The binder covers a surface where an alanine-rich helix lies beside an exposed strand edge, with loops and several arginines around the rim. This surface belongs to a GspL cytoplasmic actin-ATPase-like domain-containing protein from Roseateles. All structures and outcomes here are computed predictions, and real binding may differ.

Target sequence: MWWAGKRAAARTAAIAYVGEGTVRLALGGTLLLAATVEGREAALAALSAAVRDLPRGTRLRVTVGGAICRPYLMPAVEGAVGDADWTAIAASLVEDATGLPADSRVWLDGGQASPRLAVAIDAAWLRGIEAIGGRMLESVRPWWALAIEAARTGADSSGDLAGVAVADSDSLVLLLAEGETYRVAQAYALEGEPVDSVLSRSLVTHDVDARAVALMRLDMGALPGQTVDERLPFRSGAPT

Starting minibinder, 65 residues: MRKKFAEGLLAFMRANFGDVVVIEELDEDTTQYTFIDDDGFRWILRVSNDGDVEVTVRFNGDDEN

This is the structural model for those sequences.
């Protein structure tokens, strides 16, 4: 699991963040790529160039932004049967629920919650990332998934409305639950708008008190950029 | 509720990353927690008294911040 328990120290692990407007790659505490990009093709080209220079045996973990990989809720369906039927239903709803293309790849949350949580990723993005990573690719996961794991670990048995808004470089993902029942799972593209503005509007839309919602922000920019010369974006040769 | 989310995140990190390596009071409103995963990446959580959380990921190399 890329959120990892204990194991031997890794000398060749890399983490990438991929959003619609930014791409980051770090190896061994060194920021190798920090690019502002416009669109999928530019993002994947930047990632490809940086990944090509990684040492052999590097294990690559990719975290994607909430605009690329979006949660949504499956509506309650009377008479719904096994997981295969639920997956087919989830796939049929992607475009209307998330705005992602109809051929997006989908997964269902393994929990027993109703409505069920579904996850969709734009297939062109996923295929590009898989092609770039090849055998090095260990995982592709949305950043906001951490908030789900955190919420489940700290589960609130009170049944009160509780939620988290997860901000990354290009999205805000709002996740609300009442006890074990999901009420909202929705991604908003920021498109240059301040996070607080998007959050406030989303809370009004869902008639939710801001006091019920925690904010979790991603800051990949706090990687140790001091060890990367901006005029020389990639380190090579012997360490000093 | 915000405090419960931060507590859940910290519990998740302890369960998956082991004990916190560093706890530091940055100011009267913010506490910083540092965890190191099995791959050596440093996860730095800054938790406000309001329960807001900022997460930073860096590799545990020569810089021990």
């Amino acid at each position: 699991m890329w959120w990892a328990g204990k194991r031997a120290a890794a000398r060749t692990a890399a983490i990438a963040y991929v959003g619609e407007g930014t791409v980051r790659l770090a190896l061994g505490g060194t920021l190798l790529l920090a690019a502002t990009v416009e669109g999928r093709e530019a993002a994947l080209a930047a990632l490809s160039a940086a990944v090509r220079d990684l040492p052999r045996g590097t294990r690559l973990r990719v975290t994607v932004g909430g605009a690329i990989c979006r949660p949504y809720l499956m509506p309650a369906v009377e008479g719904a049967v096994g997981d295969a039927d639920w997956t087919a239903i989830a796939a049929s709803l992607v475009e209307d629920a998330t705005g992602l293309p109809a051929d997006s790849r989908v997964w269902l949350d393994g929990g027993q919650a109703s409505p069920r949580l579904a996850v969709a990723i734009d297939a062109a993005w996923l295929r590009g990332i898989e092609a770039i990573g090849g055998r090095m690719l260990e995982s592709v996961r949305p950043w906001w998934a951490l908030a789900i794991e955190a919420a489940r670990t700290g589960a609130d048995s009170s049944g009160d409305l509780a939620g988290v808004a997860v901000a990354d470089s290009d999205s805000l993902v709002l996740l609300l639950a009442e006890g074990e029942t999901y009420r909202v799972a929705q991604a908003y593209a920021l498109e240059g708008e301040p996070v607080d503005s998007v959050l406030s509007r989303s809370l009004v839309t869902h008639d939710v008190d801001a006091r019920a919602v925690a904010l979790m922000r991603l800051d990949m920019g706090a990687l140790p950029g001091q060890t990367v010369d901006e005029r020389l974006p990639f380190r090579s040769g012997a360490p000093t | 509720m915000r405090k419960k989310f931060a507590e859940g995140l910290l519990a998740f990190m302890r369960a998956n990353f082991g004990d916190v390596v560093v706890i530091e009071e940055l100011d009267e409103d913010t506490t910083q927690y540092t965890f190191i995963d099995d791959d050596g990446f440093r996860w730095i959580l800054r938790v406000s008294n309001d329960g807001d959380v900022e997460v930073t990921v860096r590799f545990n190399g020569d810089d021990e911040n």

The binder rests its first helix against the target's helix and pairs its fourth strand with the target's backbone from L215 to D219. Each trial alters the running best, initially this design.

Problem. Binder L9, in the first helix, touches target L146 and A150, while binder D52, in the fourth strand, hydrogen-bonds to the target's L215 backbone. Would binding be better or worse after L9R and D52I?

Solution. Much worse, the prediction says, and no reliable complex emerges. Burying a charge among nonpolar side chains is a plausible cause, though isoleucine also cannot make the aspartate's hydrogen bond. Neither substitution is kept.

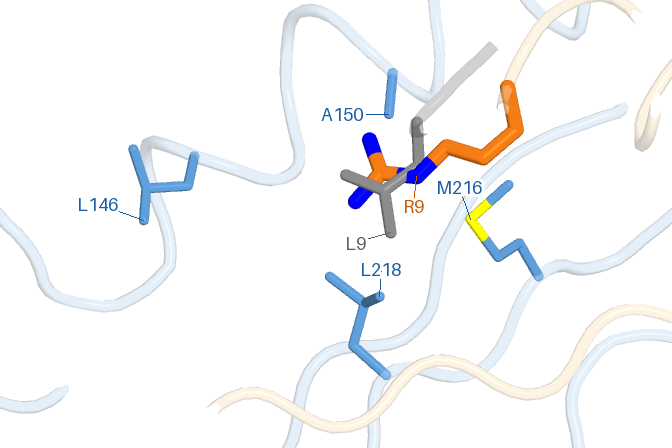
L9R beside target L146, A150 and M216, with the old side chain gray, the new one orange and target residues blue. Here and below, any dashes link polar atoms that lie close in one sampled model; the description keeps to bonds found in a majority of the models.

Problem. Binder V57 ends the fourth strand against target W143 and M220, and F59, in the following binder loop, touches target G29. Do V57L and F59N make the association less stable?

Solution. No, the modelled association becomes far more stable. The binder shifts, and L57 meets target I15 and M220 while forming backbone hydrogen bonds with D219 and G221. N59 touches target T30 and bonds to the L31 backbone. Binder L9, F17 and F41 also gain contacts. The longer leucine may seat the strand better, but the substitutions' effects cannot be separated. Both enter the running best.

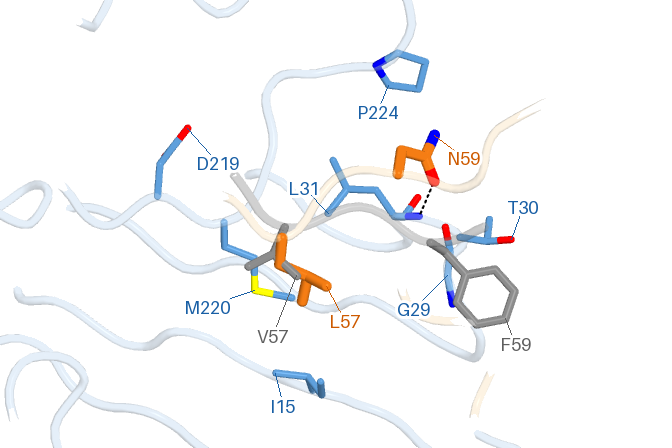
V57L and F59N near target I15, T30, L31 and M220, with the old binder laid onto the new pose.

Problem. Binder R2, in the first helix, lies against target V213 and A214 and bonds to the V213 backbone. Binder loop residue G18 only grazes target K6. Are R2D and G18Y positive, negative or null for affinity?

Solution. Strongly negative, by prediction, with no dependable placement of the binder. Aspartate may be too short to replace arginine's contacts, or the loop may need glycine's flexibility. The running best stands.

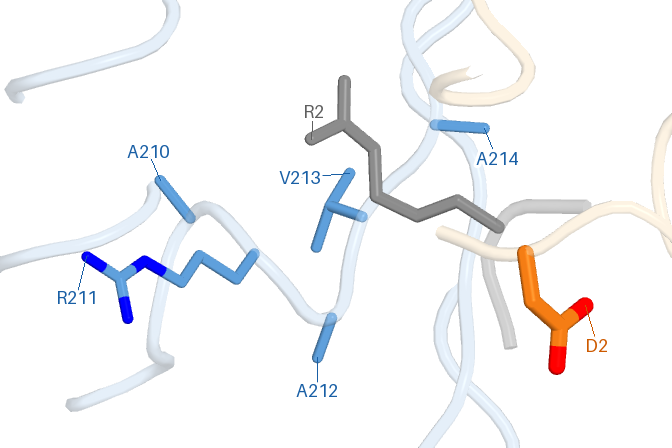
R2D near target R211, V213 and A214, with the variant laid onto the earlier design's pose.

Problem. Binder W43, in the third strand, contacts target I15 and W143. Binder V55, in the fourth, touches target L146 and L218 and pairs with the R217 and D219 backbone. What is the impact of W43R and V55L on binding strength?

Solution. Predicted binding strength falls sharply, and the complex becomes uncertain. Trading an aromatic ring for a charge probably spoils a hydrophobic patch, and leucine may fit the strand less well than valine. Both are dropped.

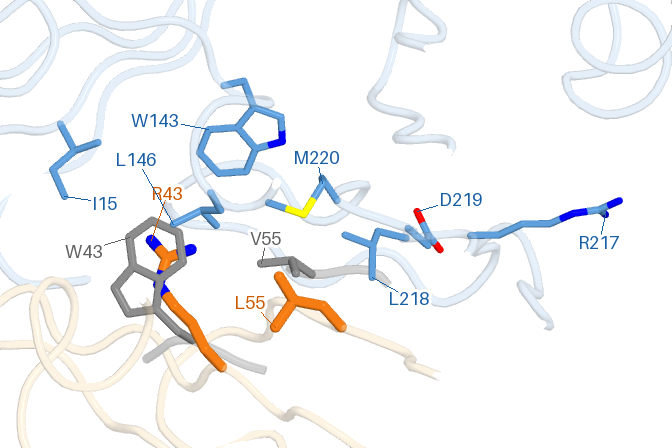
W43R and V55L among target I15, W143, L146 and L218.

Problem. Binder E54, in the fourth strand, lies against target R217 and F234, while binder N59 contacts target T30 and L31. Briefly, what do E54Y and N59F do to binding?

Solution. They improve it in the model. Y54 rests on target R217, D219 and P233 and hydrogen-bonds to D219. The restored F59 nestles among target A26, G29, L31, M220 and G221. Binder T56 gains bonds to the target backbone, although L57 loses its contacts with target I15 and D219. Tyrosine plausibly suits the acidic D219 better than glutamate does, while phenylalanine covers more nonpolar surface. Both join the running best.

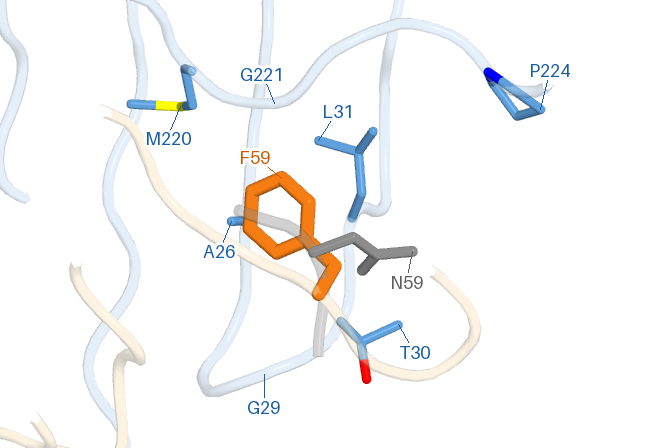
N59F among target A26, G29, L31, M220 and G221.

Problem. Binder loop residue D39 touches target A13 and forms salt bridges with R59 and R61. Binder D52 now contacts target L215 and F234, bonding to the L215 backbone and pairing with R235. Are D39F and D52E expected to increase affinity?

Solution. No, a large decrease is expected. F39 touches target A13 and R61 but cannot form salt bridges. E52 switches its charge partner to target R217 and loses the backbone bond. Either loss could matter, and neither substitution is kept.

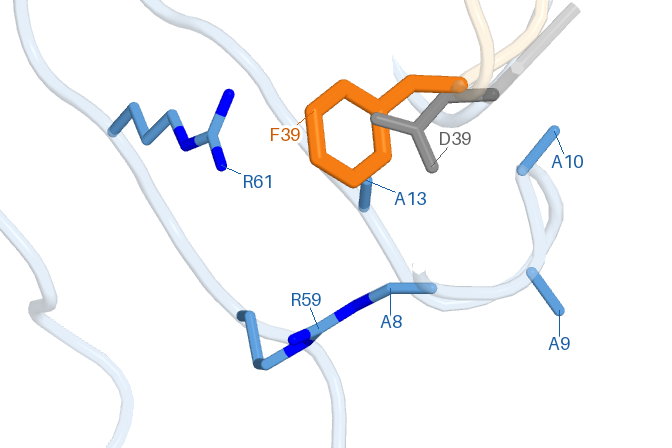
D39F beside target A13, R59 and R61.

Problem. Binder D39 pairs with the target's R59 and R61, whereas E64, in the binder's tail, has no lasting target contact. Would binding be better or worse after D39F and E64D?

Solution. Far worse, as modelled. F39 spreads over target A4, G5, A8, A13, R59 and R61, and D64 remains free. The lost salt bridges are thus the likelier cause, and broader packing apparently cannot replace them. The running best is unchanged.

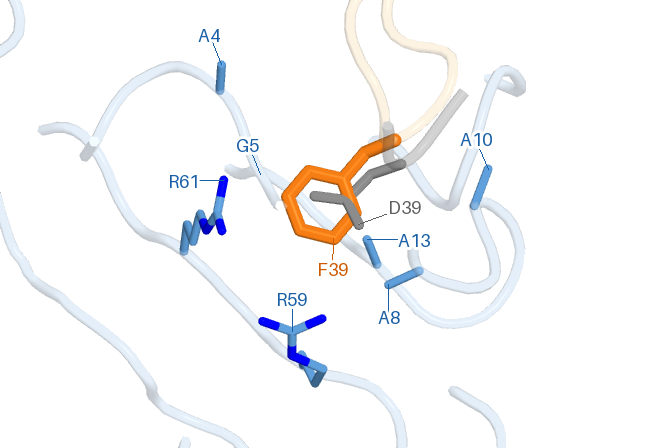
D39F with target A4, G5, A8, A13, R59 and R61.

Problem. Binder L9 sits against target L146, A150 and M216, and binder D52 engages target L215, F234 and R235. Do L9V and D52E make the association less stable?

Solution. Yes, it is predicted to be less stable. V9 no longer reaches target L146, and E52 retains only F234. Binder F5 and F17 also lose contacts with the target helix. Valine may be too short and glutamate too long for these sites, and both are discarded.

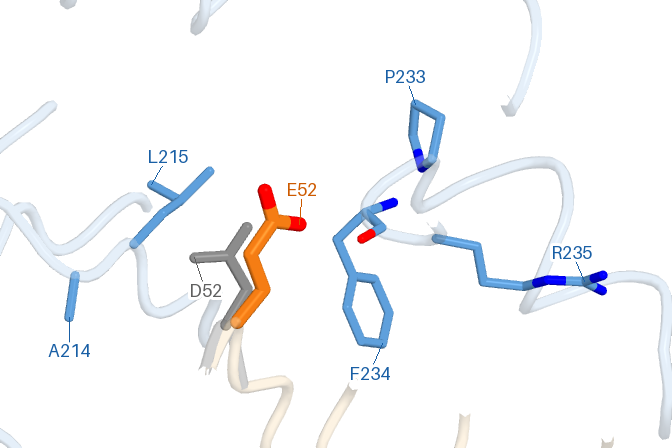
D52E near target L215, F234 and R235.

Problem. Binder D39 makes its salt bridges, and binder loop residue N60 bonds backbone to backbone with target G29. How would you rate D39F and N60P for affinity: positive, negative or null?

Solution. Very negative, according to the prediction. F39 touches only target R61, and P60 merely brushes I15, A26, G29 and L31. The binder shifts, moving its F5 off target A147 and A150. Proline has no backbone NH to donate and restricts the loop, which may compound the loss of charge. Neither is retained.

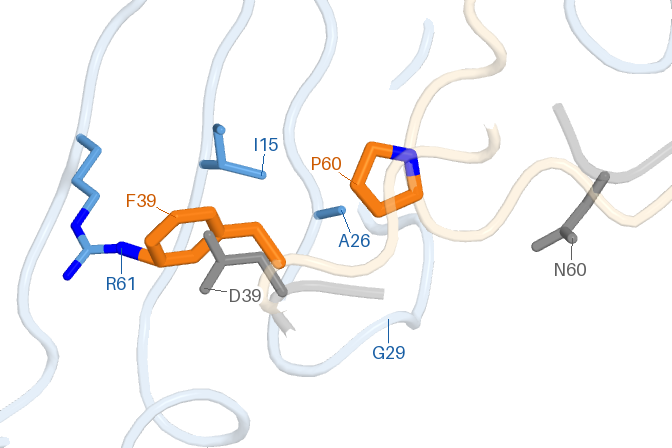
D39F and N60P near target I15, A26, G29 and R61, with the old binder laid onto the new pose.

Problem. In the binder's fourth strand, D52 holds target L215 and R235, while T56 leans on target D219 and bonds to the D219 and G221 backbone. How do D52E and T56N affect binding strength?

Solution. Computed binding strength drops greatly. E52 pairs with target R217 and loses the L215 bond. N56 keeps the hydrogen bonds but not the packing against D219. Threonine's branched shape favors strands, so its removal may add to the cost. The running best stays.

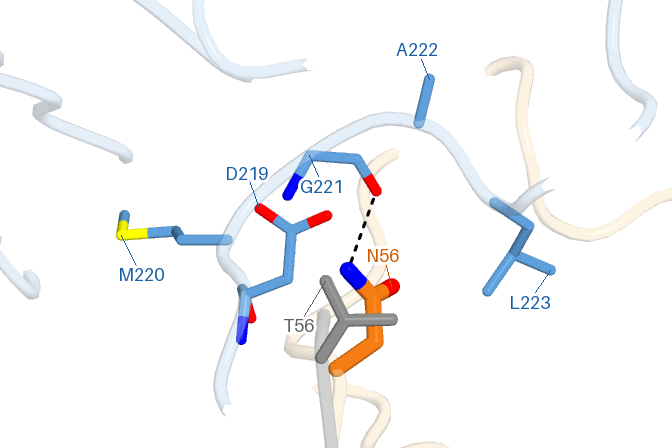
T56N beside target D219, M220 and G221.

Problem. Binder loop residue D38 makes no persistent target contact, while D52 has its links to target L215, F234 and R235. In brief, what do D38E and D52E mean for binding?

Solution. They impair predicted binding. E38 stays unengaged, and E52 again trades target R235 for R217 and loses the backbone bond. This points toward position 52, where length seems to matter even with charge preserved. Both are set aside.

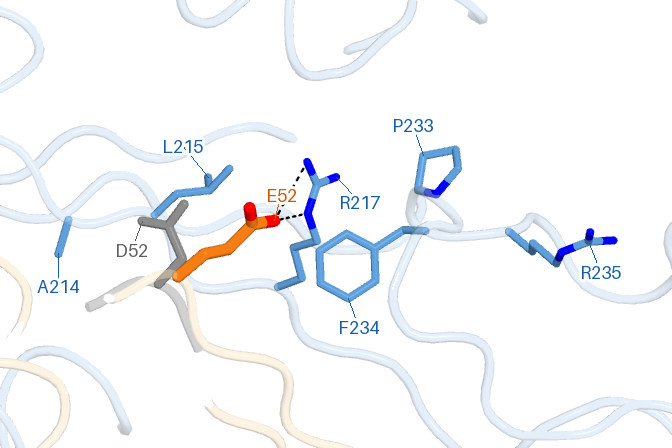
D52E among target L215, R217, F234 and R235.

Problem. Binder W43 covers target I15 and W143, and binder N60 pairs with the backbone of target G29. Should W43V and N60L raise affinity?

Solution. No, a steep decline is expected. L60 preserves the backbone bond, but V43 has no stable target contact, and the binder shifts. The missing bulk of tryptophan is the likelier explanation. Neither carries forward.

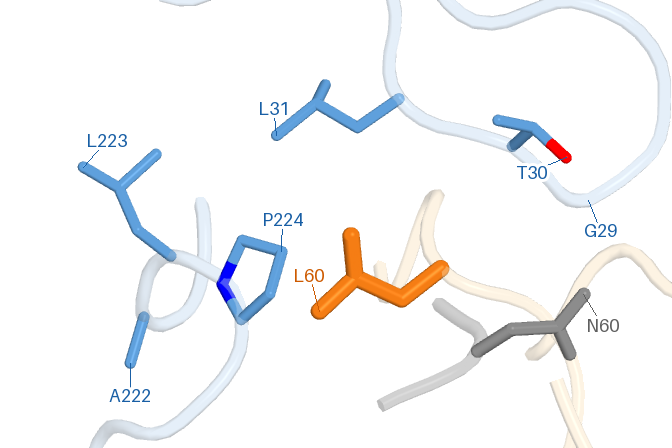
N60L near target G29, T30 and L31.

Problem. Binder L9 meets target L146, A150 and M216, and binder D39 bridges to target R59 and R61. Would the binder bind better or worse after L9G and D39N?

Solution. Much worse, in the prediction, which finds no trustworthy arrangement. Glycine removes the nonpolar side chain and tends to loosen helices, while asparagine removes the charge. Either could be responsible, and the running best remains.

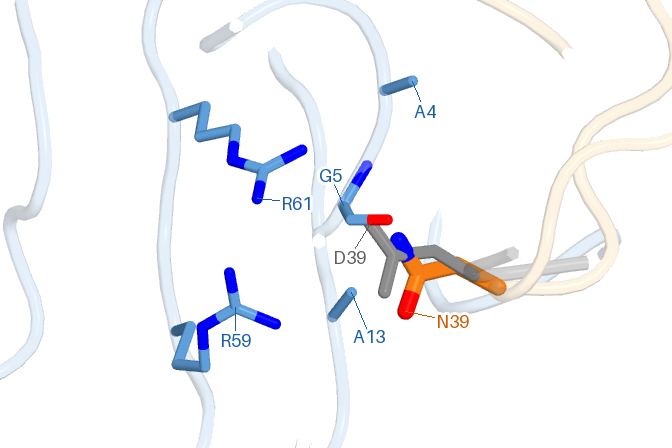
D39N beside target A13, R59 and R61.

Problem. Binder F5, in the first helix, sits among target A147, A150, A151, V164, A214 and M216. Binder T56 bonds to the backbone of target D219 and G221. Do F5Y and T56R destabilize the association?

Solution. Yes, modelled stability falls substantially. Y5 loses target A147 and A150, and R56 touches D219 without threonine's hydrogen bonds. A hydroxyl probably fits this nonpolar pocket poorly, though the lost bonds may matter as much. Both are rejected.

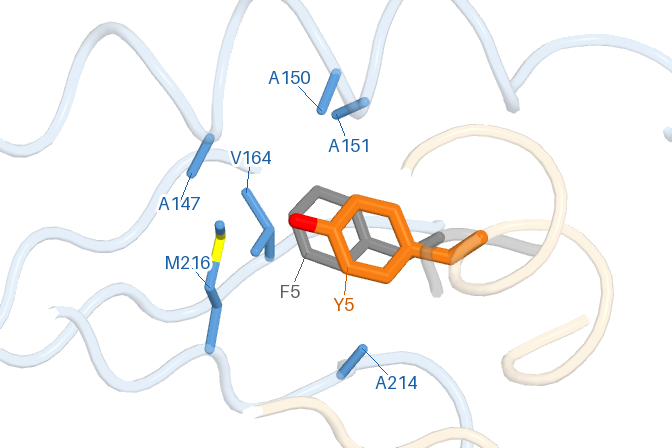
F5Y among target A147, A150, A151, V164, A214 and M216.

Problem. Binder R2 lies along target R211, V213 and A214, near the like-charged R235, and binder F5 fills its nonpolar pocket. Are R2H and F5M positive, negative or null for affinity?

Solution. Heavily negative, as computed, and no convincing complex forms. Any relief of charge repulsion is apparently outweighed, perhaps because flexible methionine fills the pocket less well than a flat ring, or because histidine lacks arginine's reach. Neither is adopted.

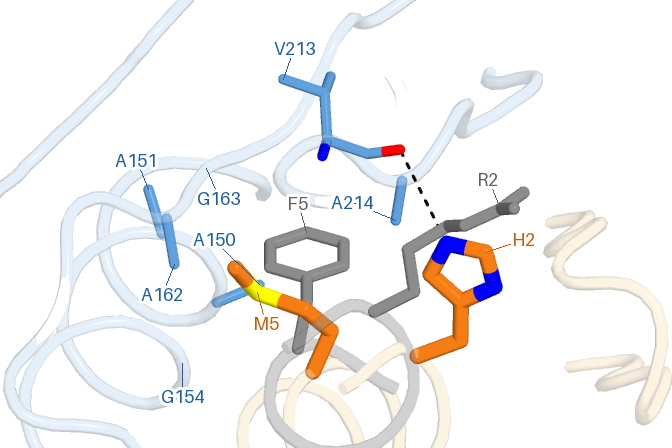
R2H and F5M near target A150, A151, V213 and A214.

The best design overall carries E54Y and V57L, with position 59 back at phenylalanine. It is predicted to bind far better than the start, through a confidently modelled interface.

Final sequence: MRKKFAEGLLAFMRANFGDVVVIEELDEDTTQYTFIDDDGFRWILRVSNDGDVYVTLRFNGDDEN

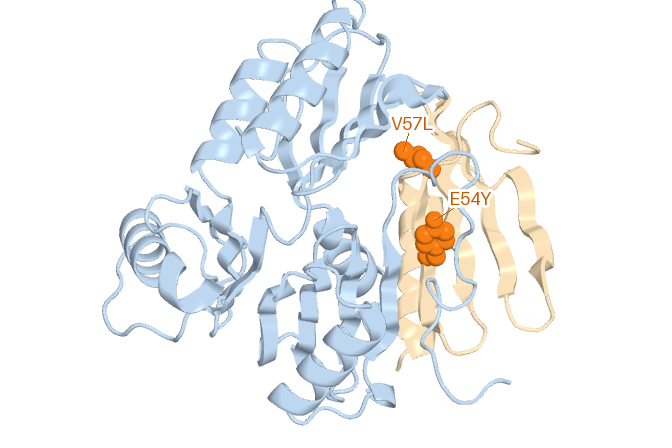
The whole final complex, with the target pale blue, the binder pale orange, and the E54Y and V57L side chains as orange spheres.

The predictions favor a binder whose V53 and V55 pair with the target's backbone from L215 to D219, supported by a short aspartate at 52, tyrosine at 54, threonine at 56 and leucine at 57. Around this strand they favor hydrophobic binder side chains: F5 and L9 between the target's helix and strand, W43 over target I15 and W143, and F59 near target L31 and M220. At binder position 39, they favor a negative charge facing target R59 and R61.

They disfavor adding polarity or removing bulk at the hydrophobic sites, neutralizing D39, lengthening D52 and replacing R2. Because the substitutions come in pairs, each preference is an inference, best supported at positions 39 and 52, where the same substitution fares poorly with several different partners.